# A minibinder against UPF0102 protein JOZ60_06690

The target was UPF0102 protein JOZ60_06690 from a Verrucomicrobiota bacterium.

Target sequence: MGEKIAADYLRRNGFRILYKNFRSRRGGEIDLVCRDRREETLVFVEVKTRTTDAFGPPYAGLIQAQQDRIIQGAKEWLRLLNDPRVPYRFDVVEVLLKPTTRVHLIRGAFQMPDDIYW

Starting binder sequence: MKLDERVERIKERFKKRGLDKSKILELAKSLGKEEEVKELLKQYEDTKDKIEIIVAYYYLAKLLGIDID

Co-folded model of the target and the binder:
Amino acid sequence: MGEKIAADYLRRNGFRILYKNFRSRRGGEIDLVCRDRREETLVFVEVKTRTTDAFGPPYAGLIQAQQDRIIQGAKEWLRLLNDPRVPYRFDVVEVLLKPTTRVHLIRGAFQMPDDIYW
Amino acid sequence: MKLDERVERIKERFKKRGLDKSKILELAKSLGKEEEVKELLKQYEDTKDKIEIIVAYYYLAKLLGIDID
């Protein structure tokens, strides 16, 4: 539901959706794997859906555990591609359903940790 | 392995399984995934970007329940 809204928003903003709901046996979890075609960048997207903003700001960040699962999945994709020149990024799409549907793209929401093993 | 070589290797694995476009769509229909696979195939045919092609093939394999590694 929120993922469809996020995917539609991303397509209107120059992204191509390449893979949905990546889950791996190694604990990788990525909601959407995308190509930002204008920047020629592989983008790993987490979709955060909220039903209301009555008690908090629109976006407060991902907890470390969520970042770790996304990072694991991204490393698996990057190892599969086996090309160190592939530009990549981590984005968050926040979908707020109430009072009206709003979508916010947070580009570069977090970064790959400094890890020499790929 | 270079991206070009990986694309060709994946294509050959689909070919060895007898999975041309017609067969892919037939299998997708039997799995209840026809519309998603149709969209993916259109997207794949509309690009020359090797990264988009490789990721799309892996997603196609997921949707069809097959292992291409």

All structures and outcomes below come from computational prediction rather than measurement, and real binding may differ.

## Candidate 1: L3E, R6V and E36N

Together, L3E, R6V and E36N gave a large predicted loss. In the binder's first helix, Leu3 had packed against target Leu81, while Arg6 lay against target Leu80 and hydrogen-bonded to its backbone. Glu3 instead put a negative charge beside target Asp83, and Val6 only grazed the surface. Asn36, in helix 3, gave up a marginal contact with target Lys20. Repulsion and the lost hydrogen bond were plausible causes, though the edits could not be separated.

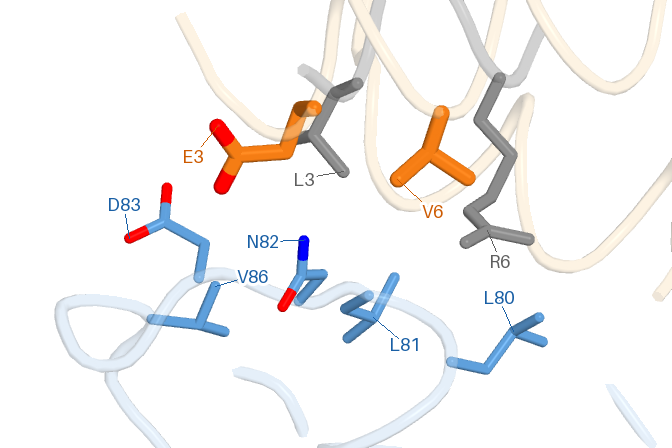
L3E and R6V near target Leu80, Leu81 and Asp83, with old side chains in gray, new ones in orange and target residues in blue. These views use one predicted model apiece and draw its polar contacts as dashes; the text counts only contacts that most of the models share.

## Candidate 2: Q43Y

Q43Y was predicted to weaken binding. Binder Gln43, in helix 3, had rested on target Arg16 and made backbone-involving hydrogen bonds with Arg16 and Ile17. Tyrosine packed against Arg16 and Leu18 but made neither bond, and the salt bridge from binder Glu39 to target Arg11 also went. The added packing apparently did not repay these polar losses.

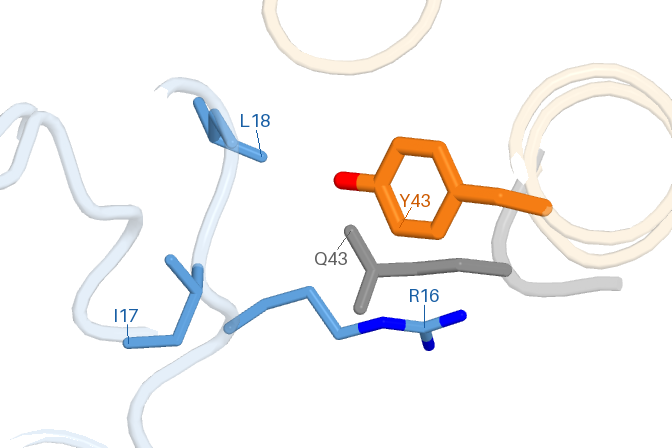
Q43Y beside target Arg16, Ile17 and Leu18.

## Candidate 3: A56L

A56L made a much poorer predicted binder. Ala56, in binder helix 4, had just brushed target Leu18, and leucine found no stable contact at all. Neighboring Val55 lost its packing on target Tyr19, and binder Arg6 and Glu39 lost contacts too. The larger side chain may have disturbed how the helix was seated.

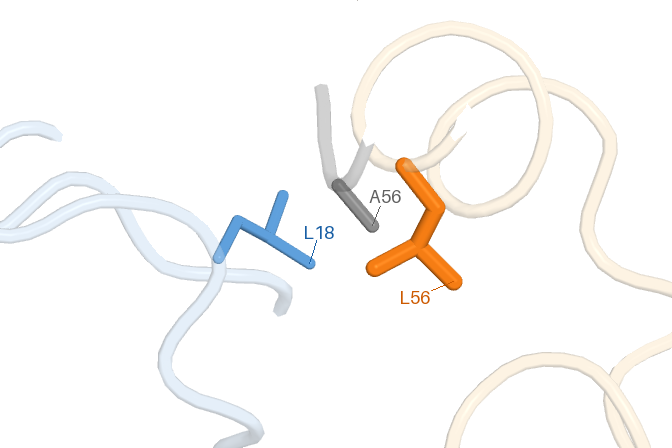
A56L near target Leu18.

## Candidate 4: I51F, E52K and I54Y

The combination of I51F, E52K and I54Y was predicted to be very damaging, and no reliable bound arrangement emerged. In binder helix 4, Ile51 had packed against target Arg35, Leu81 and Val86, and Ile54 against Leu81. Binder Glu52 had formed salt bridges with target Arg16 and Arg37. Reversing that charge was an obvious suspect, but the added aromatic bulk could also have contributed.

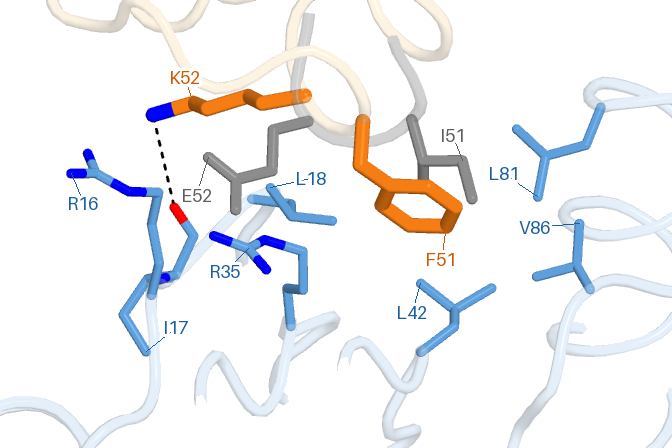
E52K and I51F among target Arg16, Arg35, Leu81 and Val86.

## Candidate 5: K62I

With K62I, predicted affinity decreased. Lys62, in binder helix 4, had lain against target Tyr19 and hydrogen-bonded to the backbone of Lys20 and Asn21. Isoleucine kept only the packing, and binder Val55, Tyr59 and Glu39 each lost a contact. A branched, wholly nonpolar side chain may have been a poor fit beside this exposed backbone.

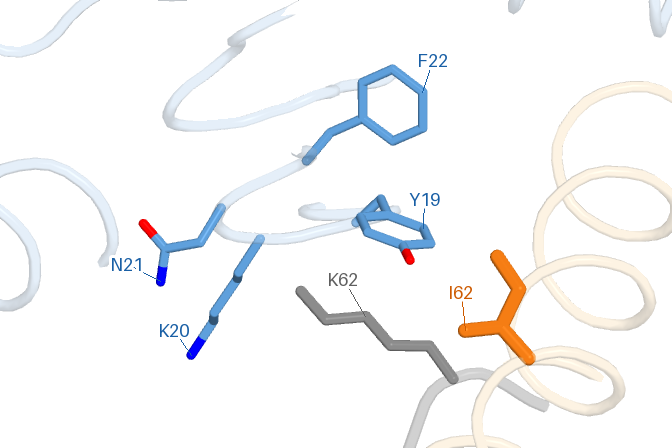
K62I beside target Tyr19, Lys20 and Asn21.

## Candidate 6: E39D

E39D was a predicted loss. Binder Glu39, in helix 3, had paired with target Arg11, whereas aspartate, one methylene shorter, made no lasting contact. Binder Lys62 also let go of target Tyr19, Lys20 and Asn21, so the cost may have extended beyond the missing salt bridge.

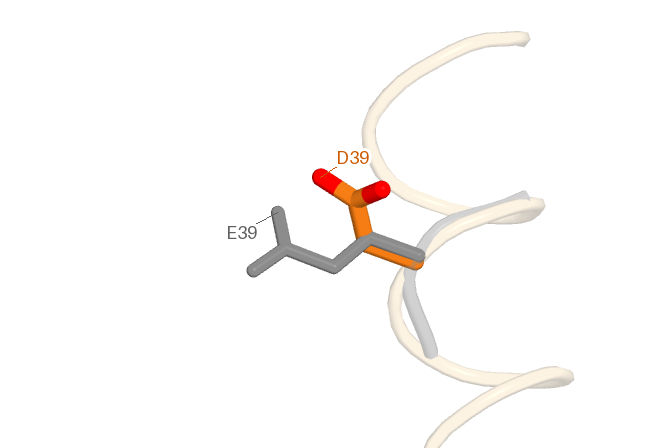
E39D with the old binder laid onto the new pose, and no target residue close enough to be drawn.

## Candidate 7: V55F

V55F was predicted to strengthen binding. Val55, in the middle of the binder's helix 4 contact face, had packed against target Leu18, Tyr19 and Trp77. Phenylalanine kept those partners and also reached Val33, Leu42 and Leu81. The ring's nonpolar character probably suited this hydrophobic patch. This candidate became the parent.

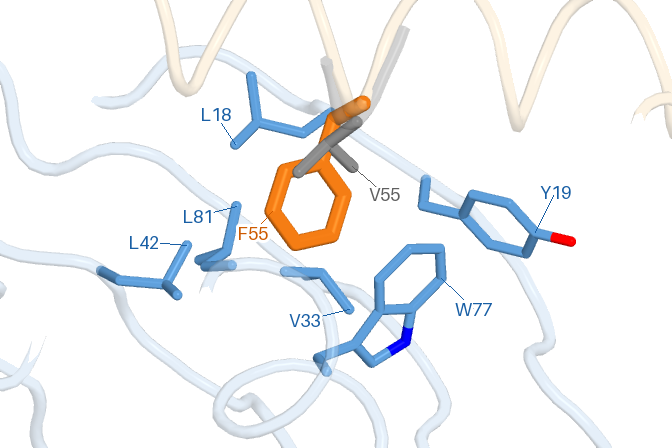
V55F among target Leu18, Tyr19, Val33, Leu42, Trp77 and Leu81.

## Candidate 8: E52R

Predicted affinity decreased sharply with E52R. Binder Glu52 had bridged to target Arg16 and Arg37 while packing on Leu18 and Arg35. Arginine lost those bridges and pressed its own positive charge against Arg16. Binder Glu36 also lost a salt bridge to target Lys20, and binder Gln43 its hydrogen bond with Arg16. The target's arginine cluster appeared to call for an acid here.

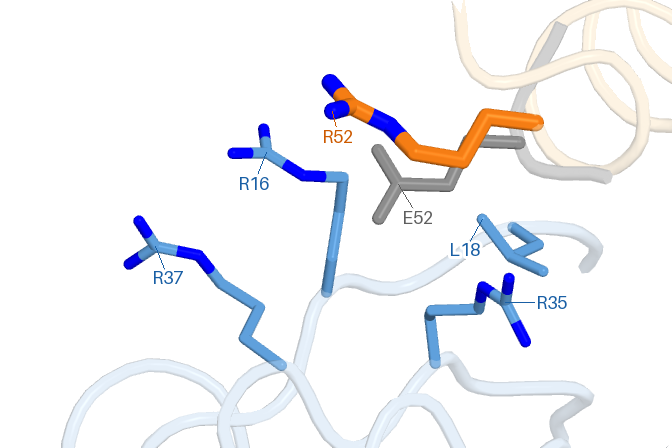
E52R facing target Arg16, Arg35 and Arg37.

## Candidate 9: R6K, Y44I and K62N

R6K, Y44I and K62N jointly produced a predicted gain. Binder Lys6 preserved arginine's packing and backbone hydrogen bond at target Leu80 and added packing on Leu81. Position 44, in binder helix 3, had no persistent target contact before or after. Binder Asn62 stayed on target Tyr19 but dropped the backbone hydrogen bonds, and binder Glu36 and Gln43 also lost polar contacts. The contacts did not readily explain the gain, and no single edit could be credited. All three were carried into the new parent.

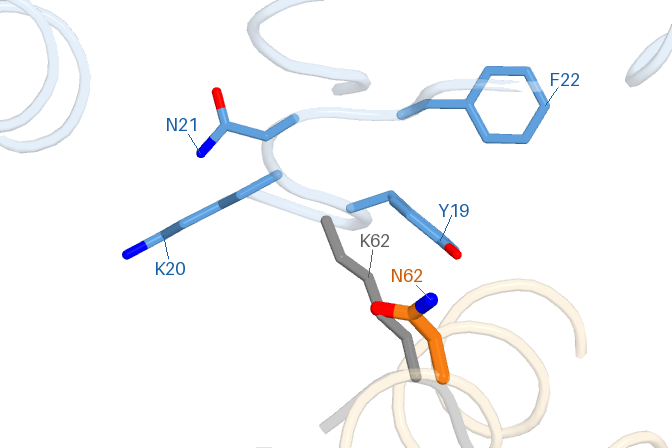
K62N beside target Tyr19, Lys20 and Asn21.

## Candidate 10: K6R, D49M and F55Y

K6R, D49M and F55Y brought a severe predicted loss, leaving the binder without a trustworthy placement. Arginine at binder position 6 had worked in earlier parents, which made the other edits likelier culprits. Met49 removed the acid through which a binder loop had paired with target Arg35. Tyr55 added a hydroxyl to the ring that had occupied the hydrophobic patch, where it might have lacked a hydrogen-bonding partner.

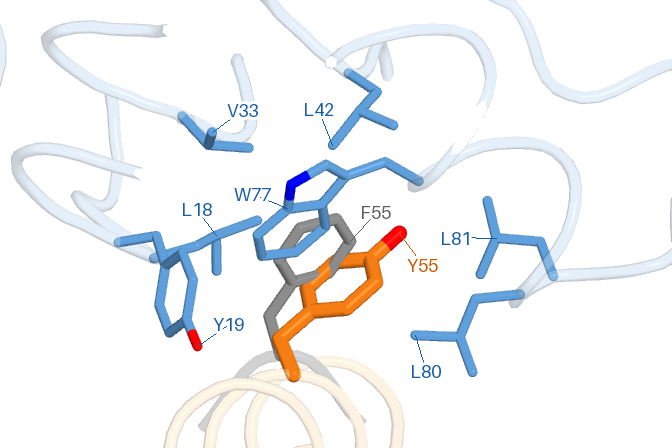
F55Y with target Leu18, Val33, Leu42, Trp77 and Leu81.

## Candidate 11: K6I, F55L and Y59F

The candidate carrying K6I, F55L and Y59F was a far poorer predicted binder. Its pose shifted, and binder Ile6 lost the hydrogen bond to target Leu80. Binder Leu55 left target Leu18, Tyr19 and Val33, settling toward Leu80 and Leu81. One helical turn along, Phe59 traded target Lys20 for Phe22 and Trp77, while binder Leu3, Tyr58 and Asn62 lost packing. The new hydrophobic contacts seemingly did not make up for the displaced ones.

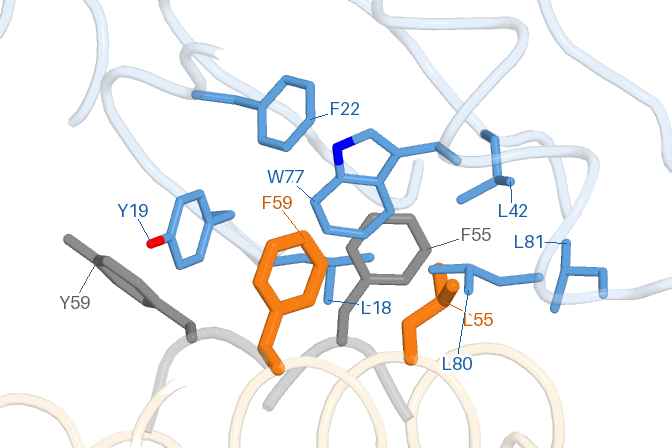
F55L and Y59F near target Tyr19, Phe22, Leu42, Trp77 and Leu81.

## Candidate 12: I51V, E52P and Y59E

I51V, E52P and Y59E were predicted to weaken binding greatly. The binder docked differently: its Val51 moved from target Arg35 and Val86 to Trp77, Leu80 and Leu81, and Pro52 lay on Leu81 with no bridge to Arg37. Binder Glu59 paired with target Arg35, whereas tyrosine had covered Tyr19 and Lys20. Removing both an acidic and an aromatic anchor probably undid the original fit.

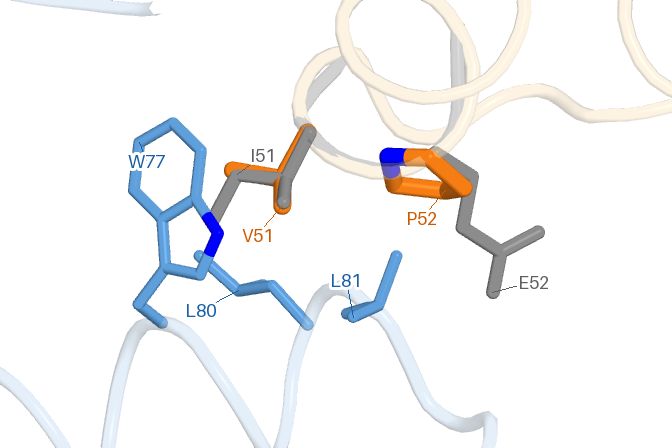
I51V and E52P near target Trp77, Leu80 and Leu81, with the old binder laid onto the new pose.

## Candidate 13: E52K

On its own, E52K was predicted to be highly damaging. The parent's Glu52 had paired with target Arg37 and packed on Leu18 and Arg35, but with lysine no dependable complex was modelled. This echoed E52R and suggested that charge reversal alone could have accounted for candidate 4.

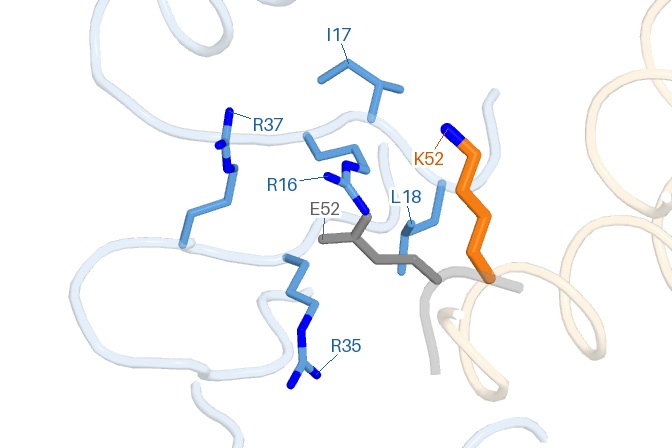
E52K near target Arg16, Arg35 and Arg37.

## Candidate 14: K6A

K6A lowered predicted affinity. Alanine made none of binder Lys6's contacts with target Leu80 and Leu81, and a new contact between binder Leu3 and target Asp83 did not compensate. Like valine and isoleucine before it, alanine seemed too short to reach this patch properly.

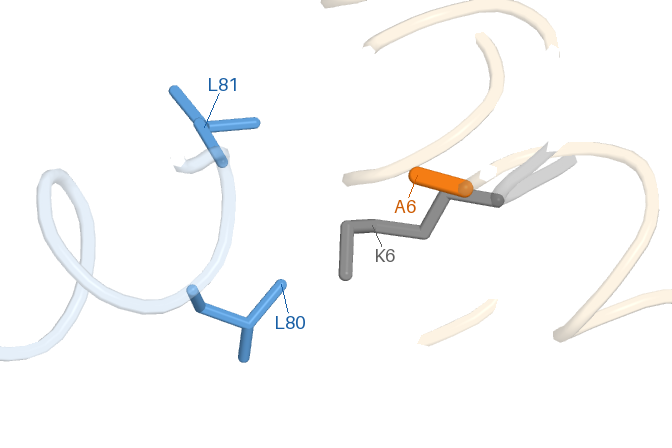
K6A opposite target Leu80 and Leu81.

## Candidate 15: E36Q

E36Q was predicted to be tolerated, with essentially no change. Neither this parent's Glu36 nor the glutamine held a stable contact with the target, so neutralizing the charge presumably cost little. The parent was kept.

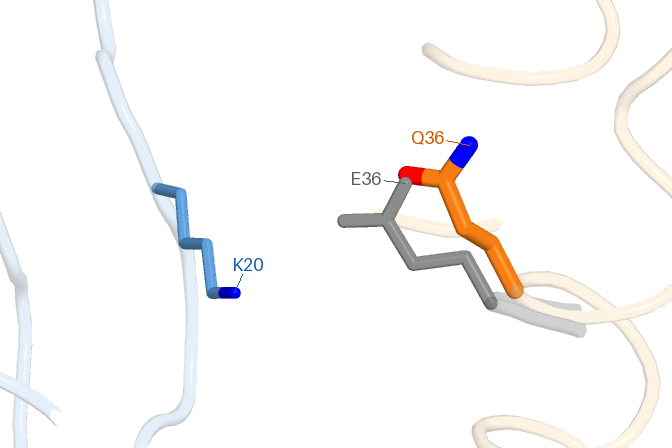
E36Q with target Lys20.

## Candidate 16: F55P

F55P was predicted to be advantageous. Binder Pro55 retained only target Leu18 and Trp77 from phenylalanine's broad footprint, and binder Lys6 lost its hydrogen bond to target Leu80. In exchange, binder Glu36 paired with target Lys20, Gln43 regained the target Ile17 backbone, and Ile51 packed on target Leu81. Proline usually strains a helix, but here it may have let the surrounding residues settle better; its own contacts did not explain the gain. This candidate became the parent.

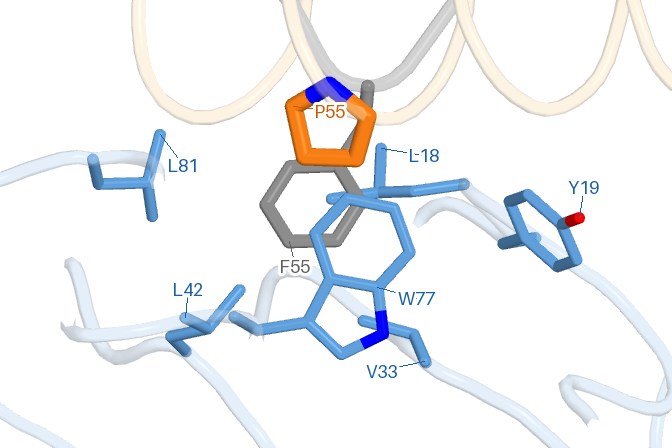
F55P among target Leu18, Tyr19, Leu42 and Trp77.

## Candidate 17: I51F

I51F left predicted affinity about unchanged. Phenylalanine kept binder Ile51's contacts with target Arg35, Leu81 and Val86 and added Asp83. The site evidently had room for a ring but offered no clear reward for it, and the edit was not carried forward.

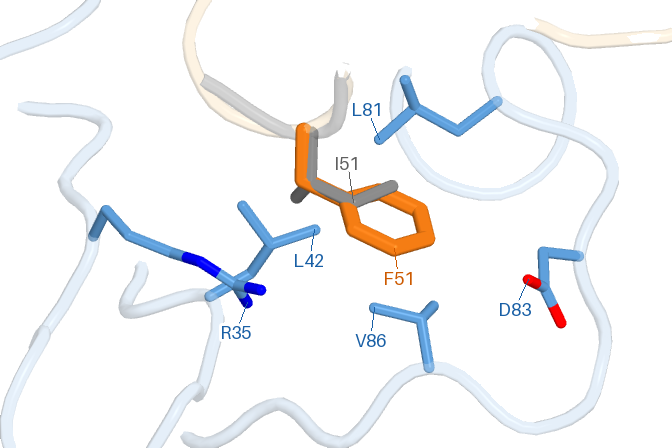
I51F among target Arg35, Leu81, Asp83 and Val86.

## Candidate 18: Y59R

Y59R resulted in a large predicted loss. Binder Tyr59 had covered target Leu18, Tyr19 and Lys20. Arginine kept the latter two and hydrogen-bonded to the Ile17 backbone, but brought positive charge close to target Arg11 and Lys20. Binder Asn62 also slipped off target Tyr19. Repulsion and reduced packing probably outweighed the new bond.

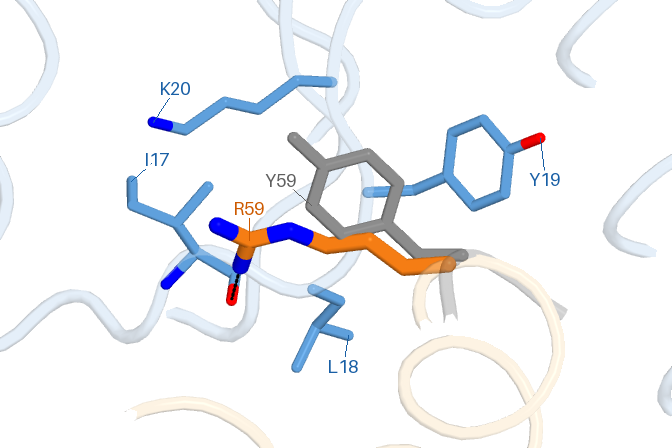
Y59R beside target Ile17, Leu18, Tyr19 and Lys20.

## What this target wants from a binder

Candidate 16 was the best design overall, differing from the start by R6K, Y44I, V55P and K62N. It was a far better predicted binder than the starting design, with a confidently modelled interface.

Final binder sequence: MKLDEKVERIKERFKKRGLDKSKILELAKSLGKEEEVKELLKQIEDTKDKIEIIPAYYYLANLLGIDID

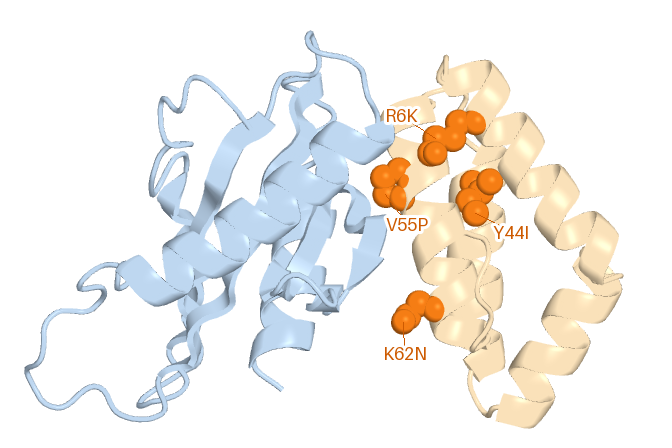
The whole final complex, with the target in pale blue, the binder in pale orange and side chains that differ from the start as orange spheres.

The predictions favored a largely nonpolar helix 4 face, with binder Ile51, Ile54, Pro55, Tyr58 and Tyr59 covering target Leu18, Tyr19, Trp77, Leu80 and Leu81. Position 51 accepted isoleucine or phenylalanine. At position 55, phenylalanine improved on valine and proline improved further, so size alone was no guide. Position 56 did better as alanine than leucine, and every candidate that replaced Tyr59 fared much worse.

Beside that face, the predictions favored acids opposite the target's arginines, above all binder Glu52 against Arg16 and Arg37. Binder Asp49 paired with target Arg35, although it was never changed alone. At the edges, the preferred binder residues were a long lysine or arginine at 6, glutamine over tyrosine at 43, glutamate over aspartate at 39, and a polar residue at 62. Leu3 supplied further packing on target Leu81.

The clearest things to avoid, by these predictions, were positive charges at binder positions 52 and 59, where the target was already basic. Short side chains at position 6 were also disfavored, and an acid at position 3, near target Asp83, remained suspect.